Scientist: A histidine sits amid the helices of this site, with methionine, isoleucine and tyrosine nearby and charged residues around the rim. The target is a PRD domain-containing protein from Bacillus thuringiensis, and the binder is an 86-residue minibinder.

The target sequence is: MQYTEKVRLENLIKCEVVDPKAGELTLTFIGKLYKKYAYTLNSQKVQMLSTHMAIALTRILRKELIEQNFYEEIKTEIKSSPYLAEAKDEITWLSQKLGEEIPDHERAYLYLHYISLLQDINLRKEVTN

The binder starts as: QEEKRELKQQLLQELMREFEEAAVEYFRRALAHSDDPSRTRIPEKRTIKLFVRLFRRAFGTNADDDDARRFKSRVKERLEEVIKER

Predicted complex (target, then binder):
């Protein structure tokens, strides 16, 4: 699982879509995620999260301007999610390791991907009650 | 340099396909939560709008307007297929 994400990130770095620092930090993040959730992770969603996290971190490192009104369209899904508190904690960790503040519109983008992954994990765990 | 451009193009196509599948999954979940499963136009339009914006954010300068238009068309086609399956 993590090997597949590593190969894609290495290729994205080779073709300069992803900054090497962004790729390395993303792999560390994914490693933490696998330790926490192990075999319950949907590999396609982890691949999506890792790719889009690395691209977002690269935008931040490169100071790329991006449209900021995206947040208003996804705000309801983010605010209503029971996984938002965990997403905030994880993205705060990411910001600390990056050494830069993650702008609100990038945070929202990352929350959306992370929340989607956690929703899928809970659907697959199934309530035994 | 040419190897880098070919690799980038290959990776971008893979990511576009993943976004297409994510849009289909999002739409299926939106329909599953609907009180009236025959009302598909609002969630269809919402899904397309959201994923075109996600596409532009994810790809930025790596994809041109033609890529975005093709992505939108493919997503719409896939969502119409989901509607017909019902």
């Amino acid at each position: 699982m993590q090997y597949t994400e590593k190969v894609r990130l290495e290729n994205l770095i080779k073709c300069e879509v992803v900054d090497p620092k962004a790729g390395e930090l993303t792999l560390t993040f994914i490693g933490k995620l696998y330790k926490k959730y192990a075999y319950t992770l949907n590999s396609q969603k982890v691949q999506m999260l890792s790719t889009h996290m690395a691209i977002a971190l690269t935008r931040i490192l490169r100071k790329e301007l991006i449209e900021q009104n995206f947040y208003e369209e996804i705000k309801t899904e983010i605010k209503s999610s029971p996984y938002l508190a965990e997403a905030k904690d994880e993205i705060t960790w990411l910001s600390q390791k990056l050494g830069e503040e993650i702008p609100d519109h990038e945070r929202a983008y990352l929350y959306l991907h992370y929340i989607s992954l956690l929703q899928d994990i809970n659907l697959r765990k199934e309530v035994t009650n | 340099q040419e190897e880098k451009r070919e690799l980038k193009q290959q990776l971008l196509q893979e990511l576009m396909r993943e976004f297409e599948e994510a849009a289909v999954e999002y739409f299926r979940r939106a329909l599953a939560h609907s009180d009236d499963p025959s009302r598909t136009r609002i969630p269809e339009k919402r899904t397309i709008k959201l994923f075109v914006r996600l596409f532009r954010r994810a790809f930025g300068t790596n994809a041109d307007d033609d890529d975005a238009r093709r992505f939108k068309s493919r997503v719409k086609e896939r969502l119409e297929e989901v509607i017909k399956e019902r």

Colleague: That histidine is the target's H52. The binder's first helix runs from target C15 past M48 toward D120, while its second lies against target F70 and Y109. All the structures and effects here come from prediction, with no binding measurements behind them.

Scientist: Take the starting design as the baseline. Binder L7, in the first helix, packs against target N11, K14 and C15. What does L7N do?

Colleague: It is predicted to weaken binding. Asparagine makes no lasting contact, and binder K8 loses target V17. A shorter, polar side chain probably covers this patch poorly.

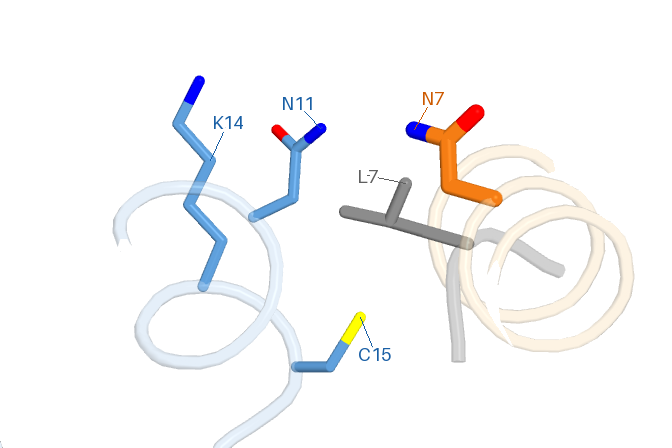
L7N beside target N11, K14 and C15, with the old side chain gray, the new one orange and target residues blue. These views use one predicted model apiece and draw its polar contacts as dashes; the text follows the consensus of the predictions, so the two can differ.

Scientist: What about E14G, L50Y and A58F together? E14 forms a salt bridge with target R8. In the second helix, L50 grazes target F70 and I74, and A58 grazes H52, I55, R59 and Y109.

Colleague: Predicted affinity decreases. Y50 packs against target F70, I74, Y109 and L112, and F58 against T51, H52 and I55, but glycine gives up the salt bridge. That loss, or glycine's tendency to loosen helices, may outweigh the added packing.

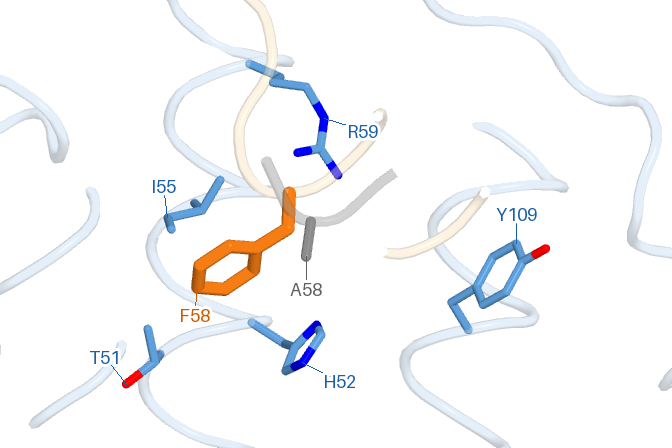
A58F with target T51, H52, I55, R59 and Y109.

Scientist: The next mutant has E18H, R53K and R57W. E18 meets target R8 and M48, and R53 pairs with E67 and E73 while touching F70. R57 lies against target I66 and Y109, pairs with E106, and hydrogen-bonds to R59, E67 and H105.

Colleague: This is predicted to weaken binding. H18 turns to target Q47, K53 keeps only F70, and W57 packs among H52, I66, F70, E106 and Y109. All three positions lose their salt bridges, a plausible cost that cannot be pinned on one mutation.

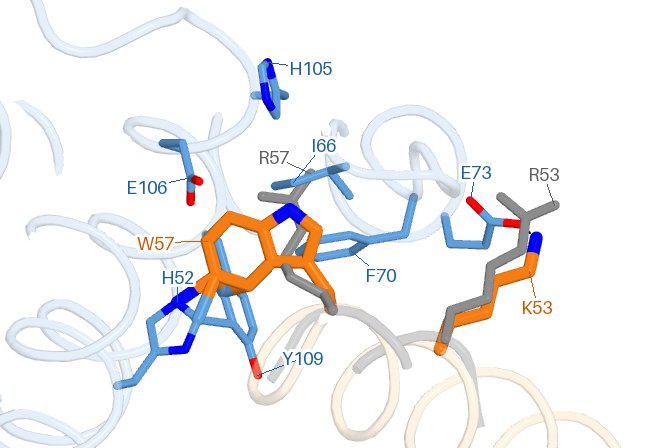
R57W and R53K among target H52, I66, F70, E73, H105, E106 and Y109.

Scientist: Suppose L7N comes with K49E and A58V. L7 covers the target's C15 patch, K49 pairs with target E73, and A58 sits loosely by H52.

Colleague: Again, predicted affinity decreases. N7 loses its patch, E49 trades the salt bridge for contact with target Y71, and V58 packs only on H52. L7N is unfavorable alone, so the other mutations need not be to blame.

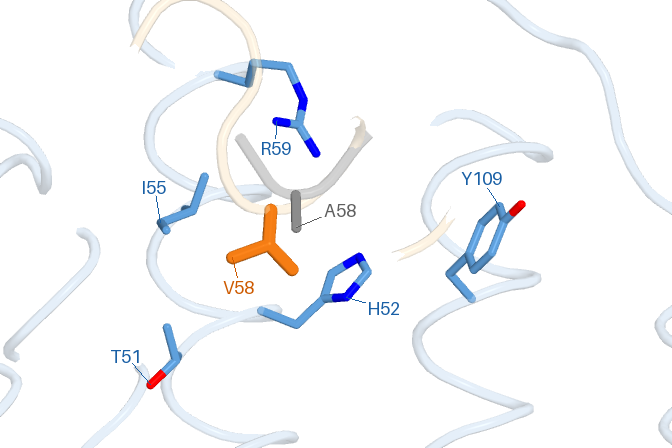
A58V near target T51, H52, I55, R59 and Y109.

Scientist: And L15I, A58L and N62H? L15 rests on target R8 and T51, A58 only skims the surface around H52, and N62, in a loop, brushes target V17.

Colleague: Predicted affinity increases, and this mutant becomes the baseline. I15 keeps the same partners, L58 packs against target T51, H52 and I55, and H62 settles on V17. Filling those loose spots probably helps, though the credit belongs to the set.

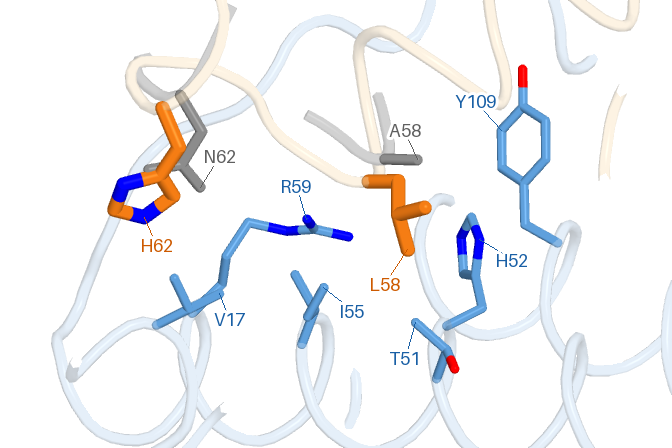
A58L and N62H with target V17, T51, H52, I55, R59 and Y109.

Scientist: K76, in the binder's third helix, has no regular partner on the target. How does K76R fare?

Colleague: Predicted affinity is essentially unchanged, so lysine stays. Arginine makes no lasting contact either, and it preserves the charge.

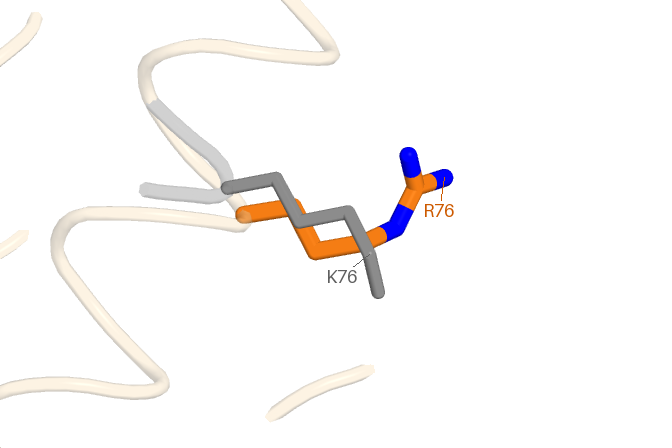
K76R, with no target residue close enough to draw.

Scientist: Binder L11 packs against target N11 and L12. What happens with L11K?

Colleague: The mutation is predicted to weaken binding. Lysine keeps target N11 but loses L12. It probably offers a poorer nonpolar surface, and its charge may be unwelcome near target R8.

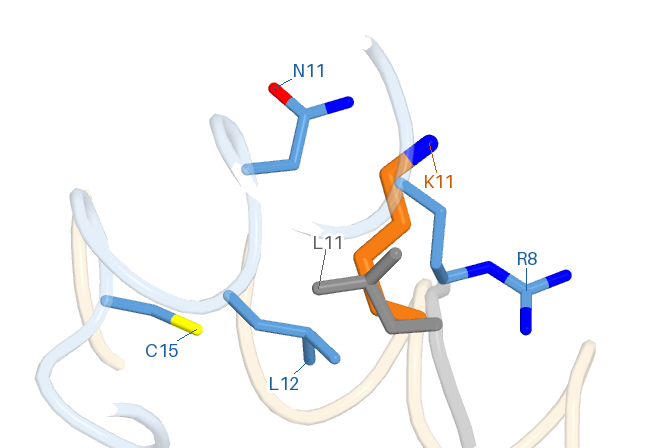
L11K beside target R8, N11, L12 and C15.

Scientist: Consider E18L, R29L and L58Q. E18 pairs with target R8, R29 pairs with D120 near the like-charged K45, and L58 covers T51, H52 and I55.

Colleague: Predicted affinity decreases. L18 packs on target Q44, Q47 and M48, L29 touches L123, and Q58 hydrogen-bonds to H52 but leaves I55. These contacts apparently do not repay the lost salt bridges and nonpolar cover.

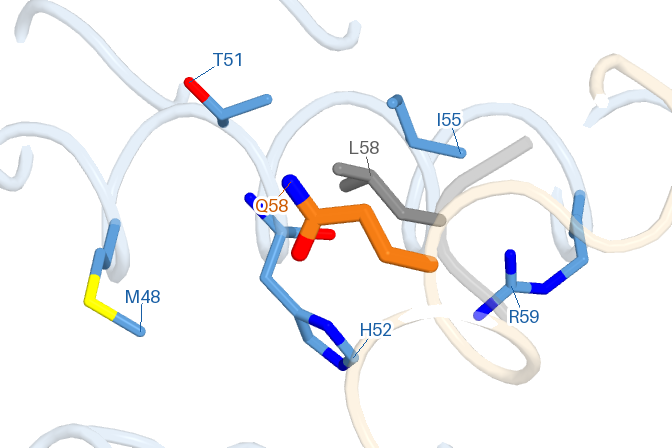
L58Q with target M48, T51, H52, I55 and R59.

Scientist: Back to the leucine lying on target N11 and L12: what about L11P?

Colleague: Predicted affinity decreases sharply. Proline retains only target L12. It also lacks the backbone hydrogen that a helix needs, so distortion of the first helix is a likely cause.

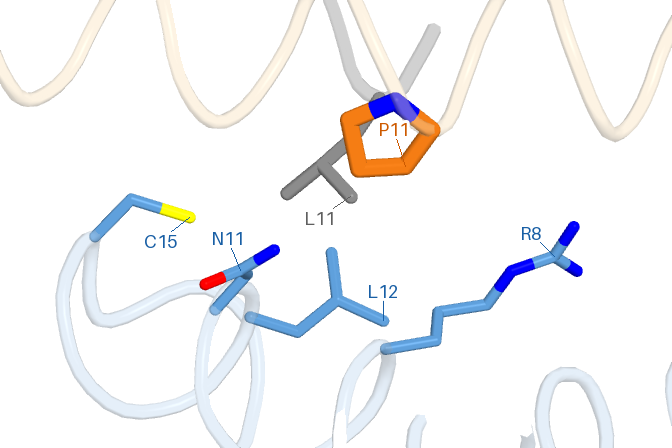
L11P beside target R8, N11, L12 and C15.

Scientist: Binder F19 rests on target M48. What does F19W do?

Colleague: Predicted binding holds about level, and the baseline stands. Tryptophan keeps target M48 and reaches H113, so there seems to be room for a larger ring, with no clear reward.

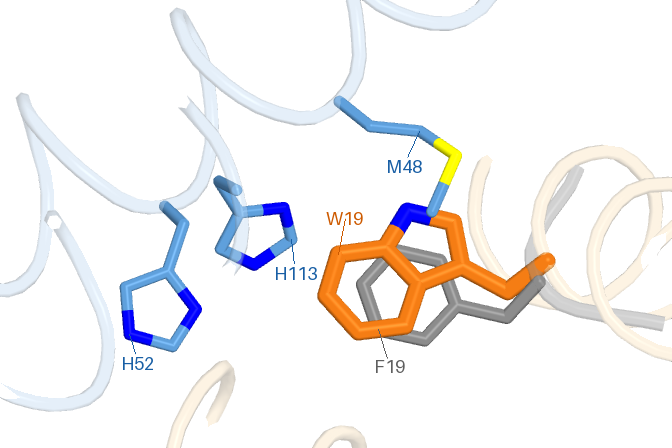
F19W near target M48, H52 and H113.

Scientist: And L7I, where leucine covers target N11, K14 and C15?

Colleague: There is little change in predicted affinity, so leucine remains. Isoleucine keeps the same partners. Set beside asparagine, it suggests that a branched nonpolar side chain suits this patch.

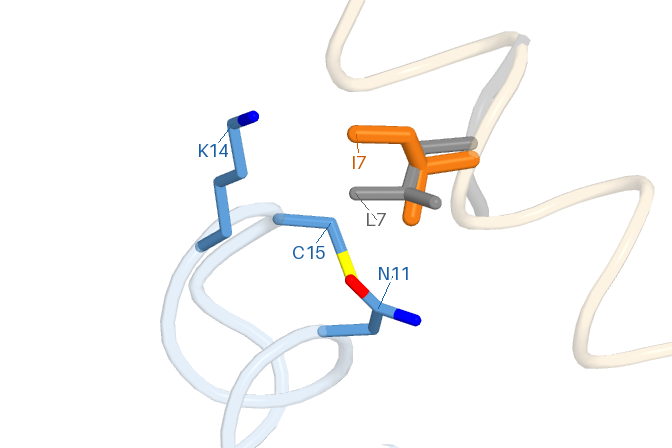
L7I against target N11, K14 and C15.

Scientist: Another mutant combines E18M, E21Q and L58P. E18 pairs with target R8, E21 has no regular contact, and L58 lies on T51, H52 and I55.

Colleague: It is predicted to weaken binding greatly. M18 exchanges the salt bridge for packing on target Q47 and M48, Q21 touches Q44, and P58 loses T51. Proline may disturb the second helix, although its effect is not isolated.

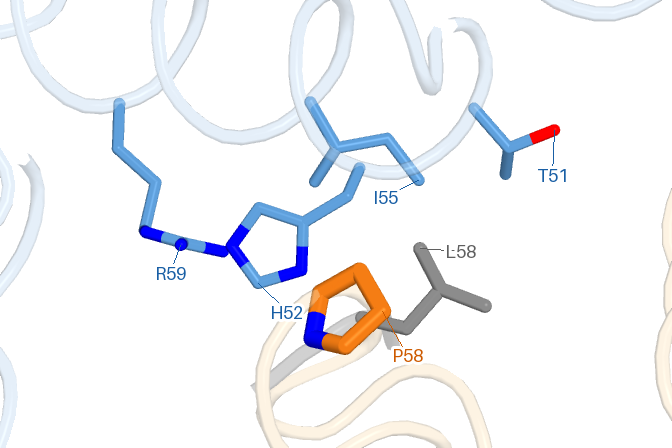
L58P with target T51, H52, I55 and R59.

Scientist: How about L11E, Y26W and L50I? L11 packs on target N11 and L12, Y26 grazes E77, and L50 grazes I74 and L112.

Colleague: Predicted affinity stays about the same, and none is carried forward. E11 keeps its packing, hydrogen-bonds to target N11 and pairs with R8. W26 packs on target E77 and L112, and I50 on I74. Pairing with the arginine may explain why glutamate seems tolerated where lysine is not, though the other mutations could mask a cost.

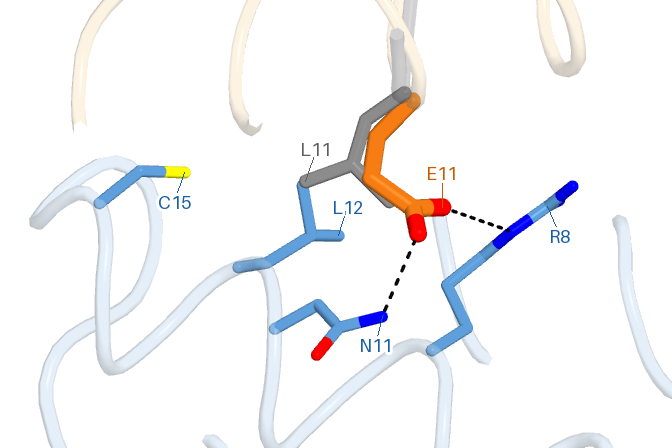
L11E beside target R8, N11, L12 and C15.

Scientist: Then take K8E, E18Q and L58A. K8 lies on target C15 and V17, E18 pairs with R8, and L58 covers T51, H52 and I55.

Colleague: Together they are predicted to weaken binding. E8 keeps its contacts, Q18 hydrogen-bonds to target R8 and Q47 without the charge pairing, and A58 holds only H52. Either the lost salt bridge or the thinner packing could be responsible.

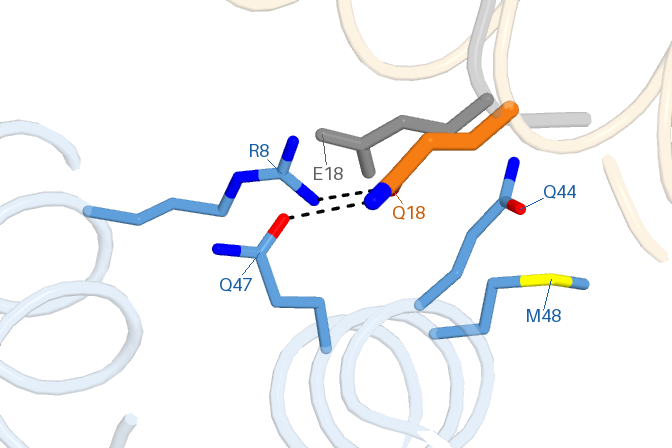
E18Q near target R8, Q44, Q47 and M48.

Scientist: What about R57S alone? The arginine packs on target I66 and Y109, pairs with E106, and hydrogen-bonds with the backbone of E67 and H105. It also makes a backbone hydrogen bond with target R59, whose charge it shares.

Colleague: This is predicted to strengthen binding, and it joins the baseline. Serine hydrogen-bonds to target H52 and keeps Y109 and the backbone bond to R59. Binder L58 gains a backbone bond to R59 too, while slipping off I55. Removing a bulky, positive side chain beside R59 may let the helix seat better, even without the salt bridge.

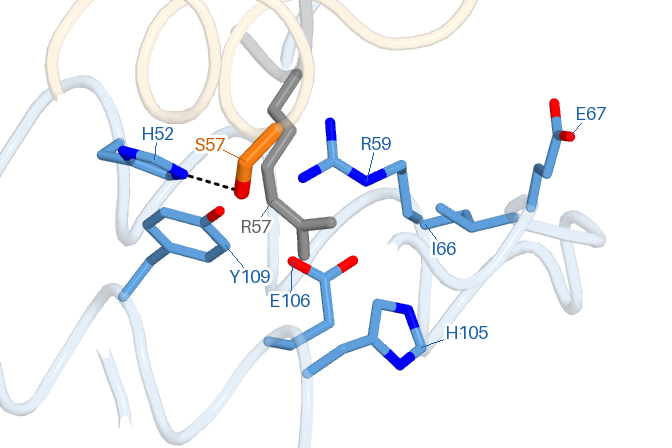
R57S among target H52, R59, I66, E67, H105, E106 and Y109.

Scientist: Now take L7M, L11F and R56N. L7 covers target N11, K14 and C15, L11 meets N11 and L12, and R56 brushes N69.

Colleague: Predicted affinity decreases. M7 loses target C15, F11 keeps the same partners, and N56 makes no lasting contact. The first helix may fit less snugly, but the contacts do not single out a cause.

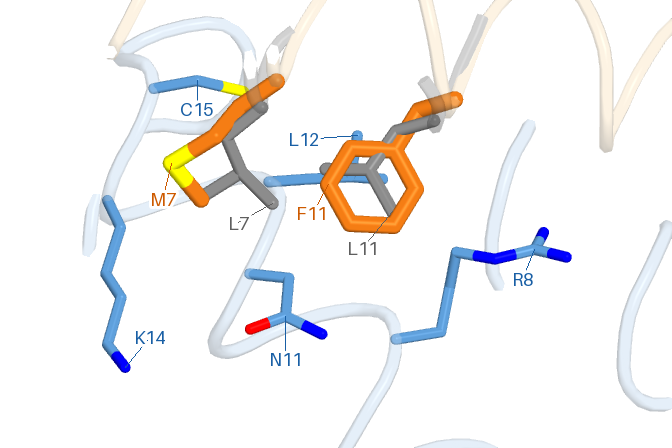
L11F and L7M with target R8, N11, L12, K14 and C15.

Scientist: In this baseline, K49 only grazes target E73. What does K49R do?

Colleague: It leaves predicted affinity much as it is and is not kept. Arginine also only grazes E73, so the two positive side chains look interchangeable here.

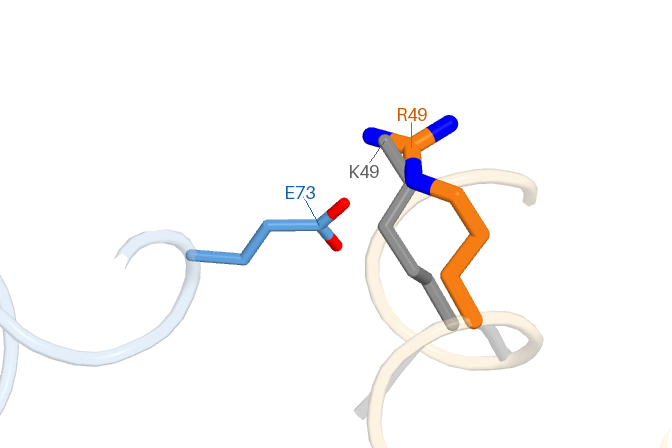
K49R near target E73.

Scientist: And H33Q, L50F and S57A? H33 has no regular contact, L50 rests on target I74, and S57 hydrogen-bonds to H52 and R59 while touching Y109.

Colleague: Predicted binding hardly moves, so the baseline stays. Q33 remains free of the target, and F50 adds L112. A57 keeps target R59 and Y109 but loses the H52 bond. Small size may matter more than the hydroxyl at 57, unless F50 is compensating.

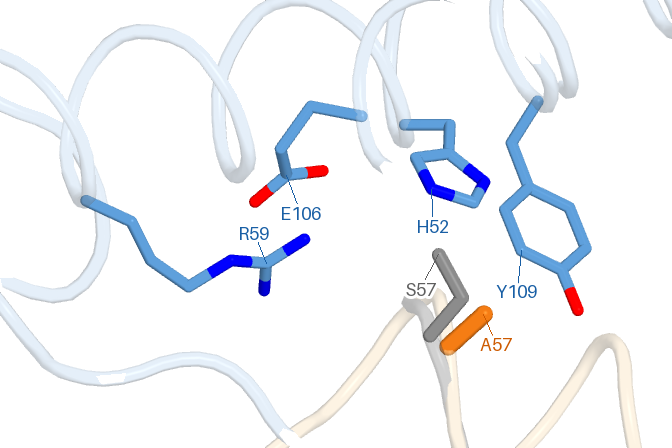
S57A with target H52, R59, E106 and Y109.

Scientist: Which design comes out best overall?

Colleague: The one carrying L15I, R57S, A58L and N62H. Its predicted binding is far stronger than the starting design's, and its interface is modelled with confidence.

Its sequence is: QEEKRELKQQLLQEIMREFEEAAVEYFRRALAHSDDPSRTRIPEKRTIKLFVRLFRSLFGTHADDDDARRFKSRVKERLEEVIKER

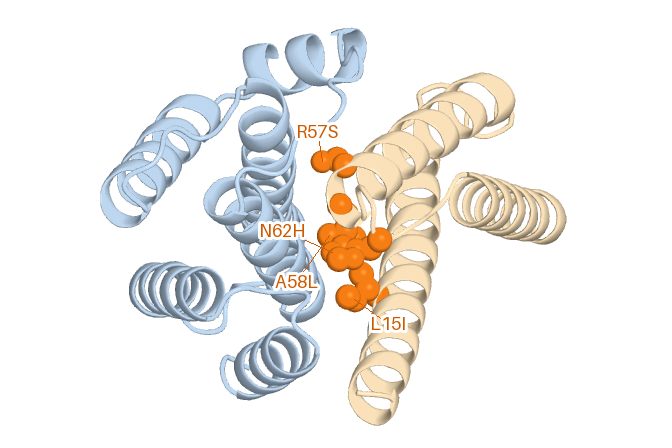
The final complex, with the target pale blue, the binder pale orange and side chains that differ from the start as orange spheres.

Scientist: So what does this target want from a binder?

Colleague: Along the first helix, the predictions favor leucine or isoleucine at 7 against target N11, K14 and C15, leucine at 11 on L12, and an aromatic ring at 19 on M48. The best design keeps binder E14 and E18 paired with target R8, and binder R29 with target D120. Every mutant replacing one of those has lower predicted affinity, though each carries other mutations.

In the second helix, the predictions favor a small residue at 57, beside target H52, R59 and Y109. They also favor leucine at 58 on target T51 and H52, as a set with binder I15 on T51 and H62 on V17. They argue against asparagine at 7, lysine at 11 and, most strongly, proline in the contact helices. Larger rings at 19, 26 or 50 add contacts without a clear predicted gain.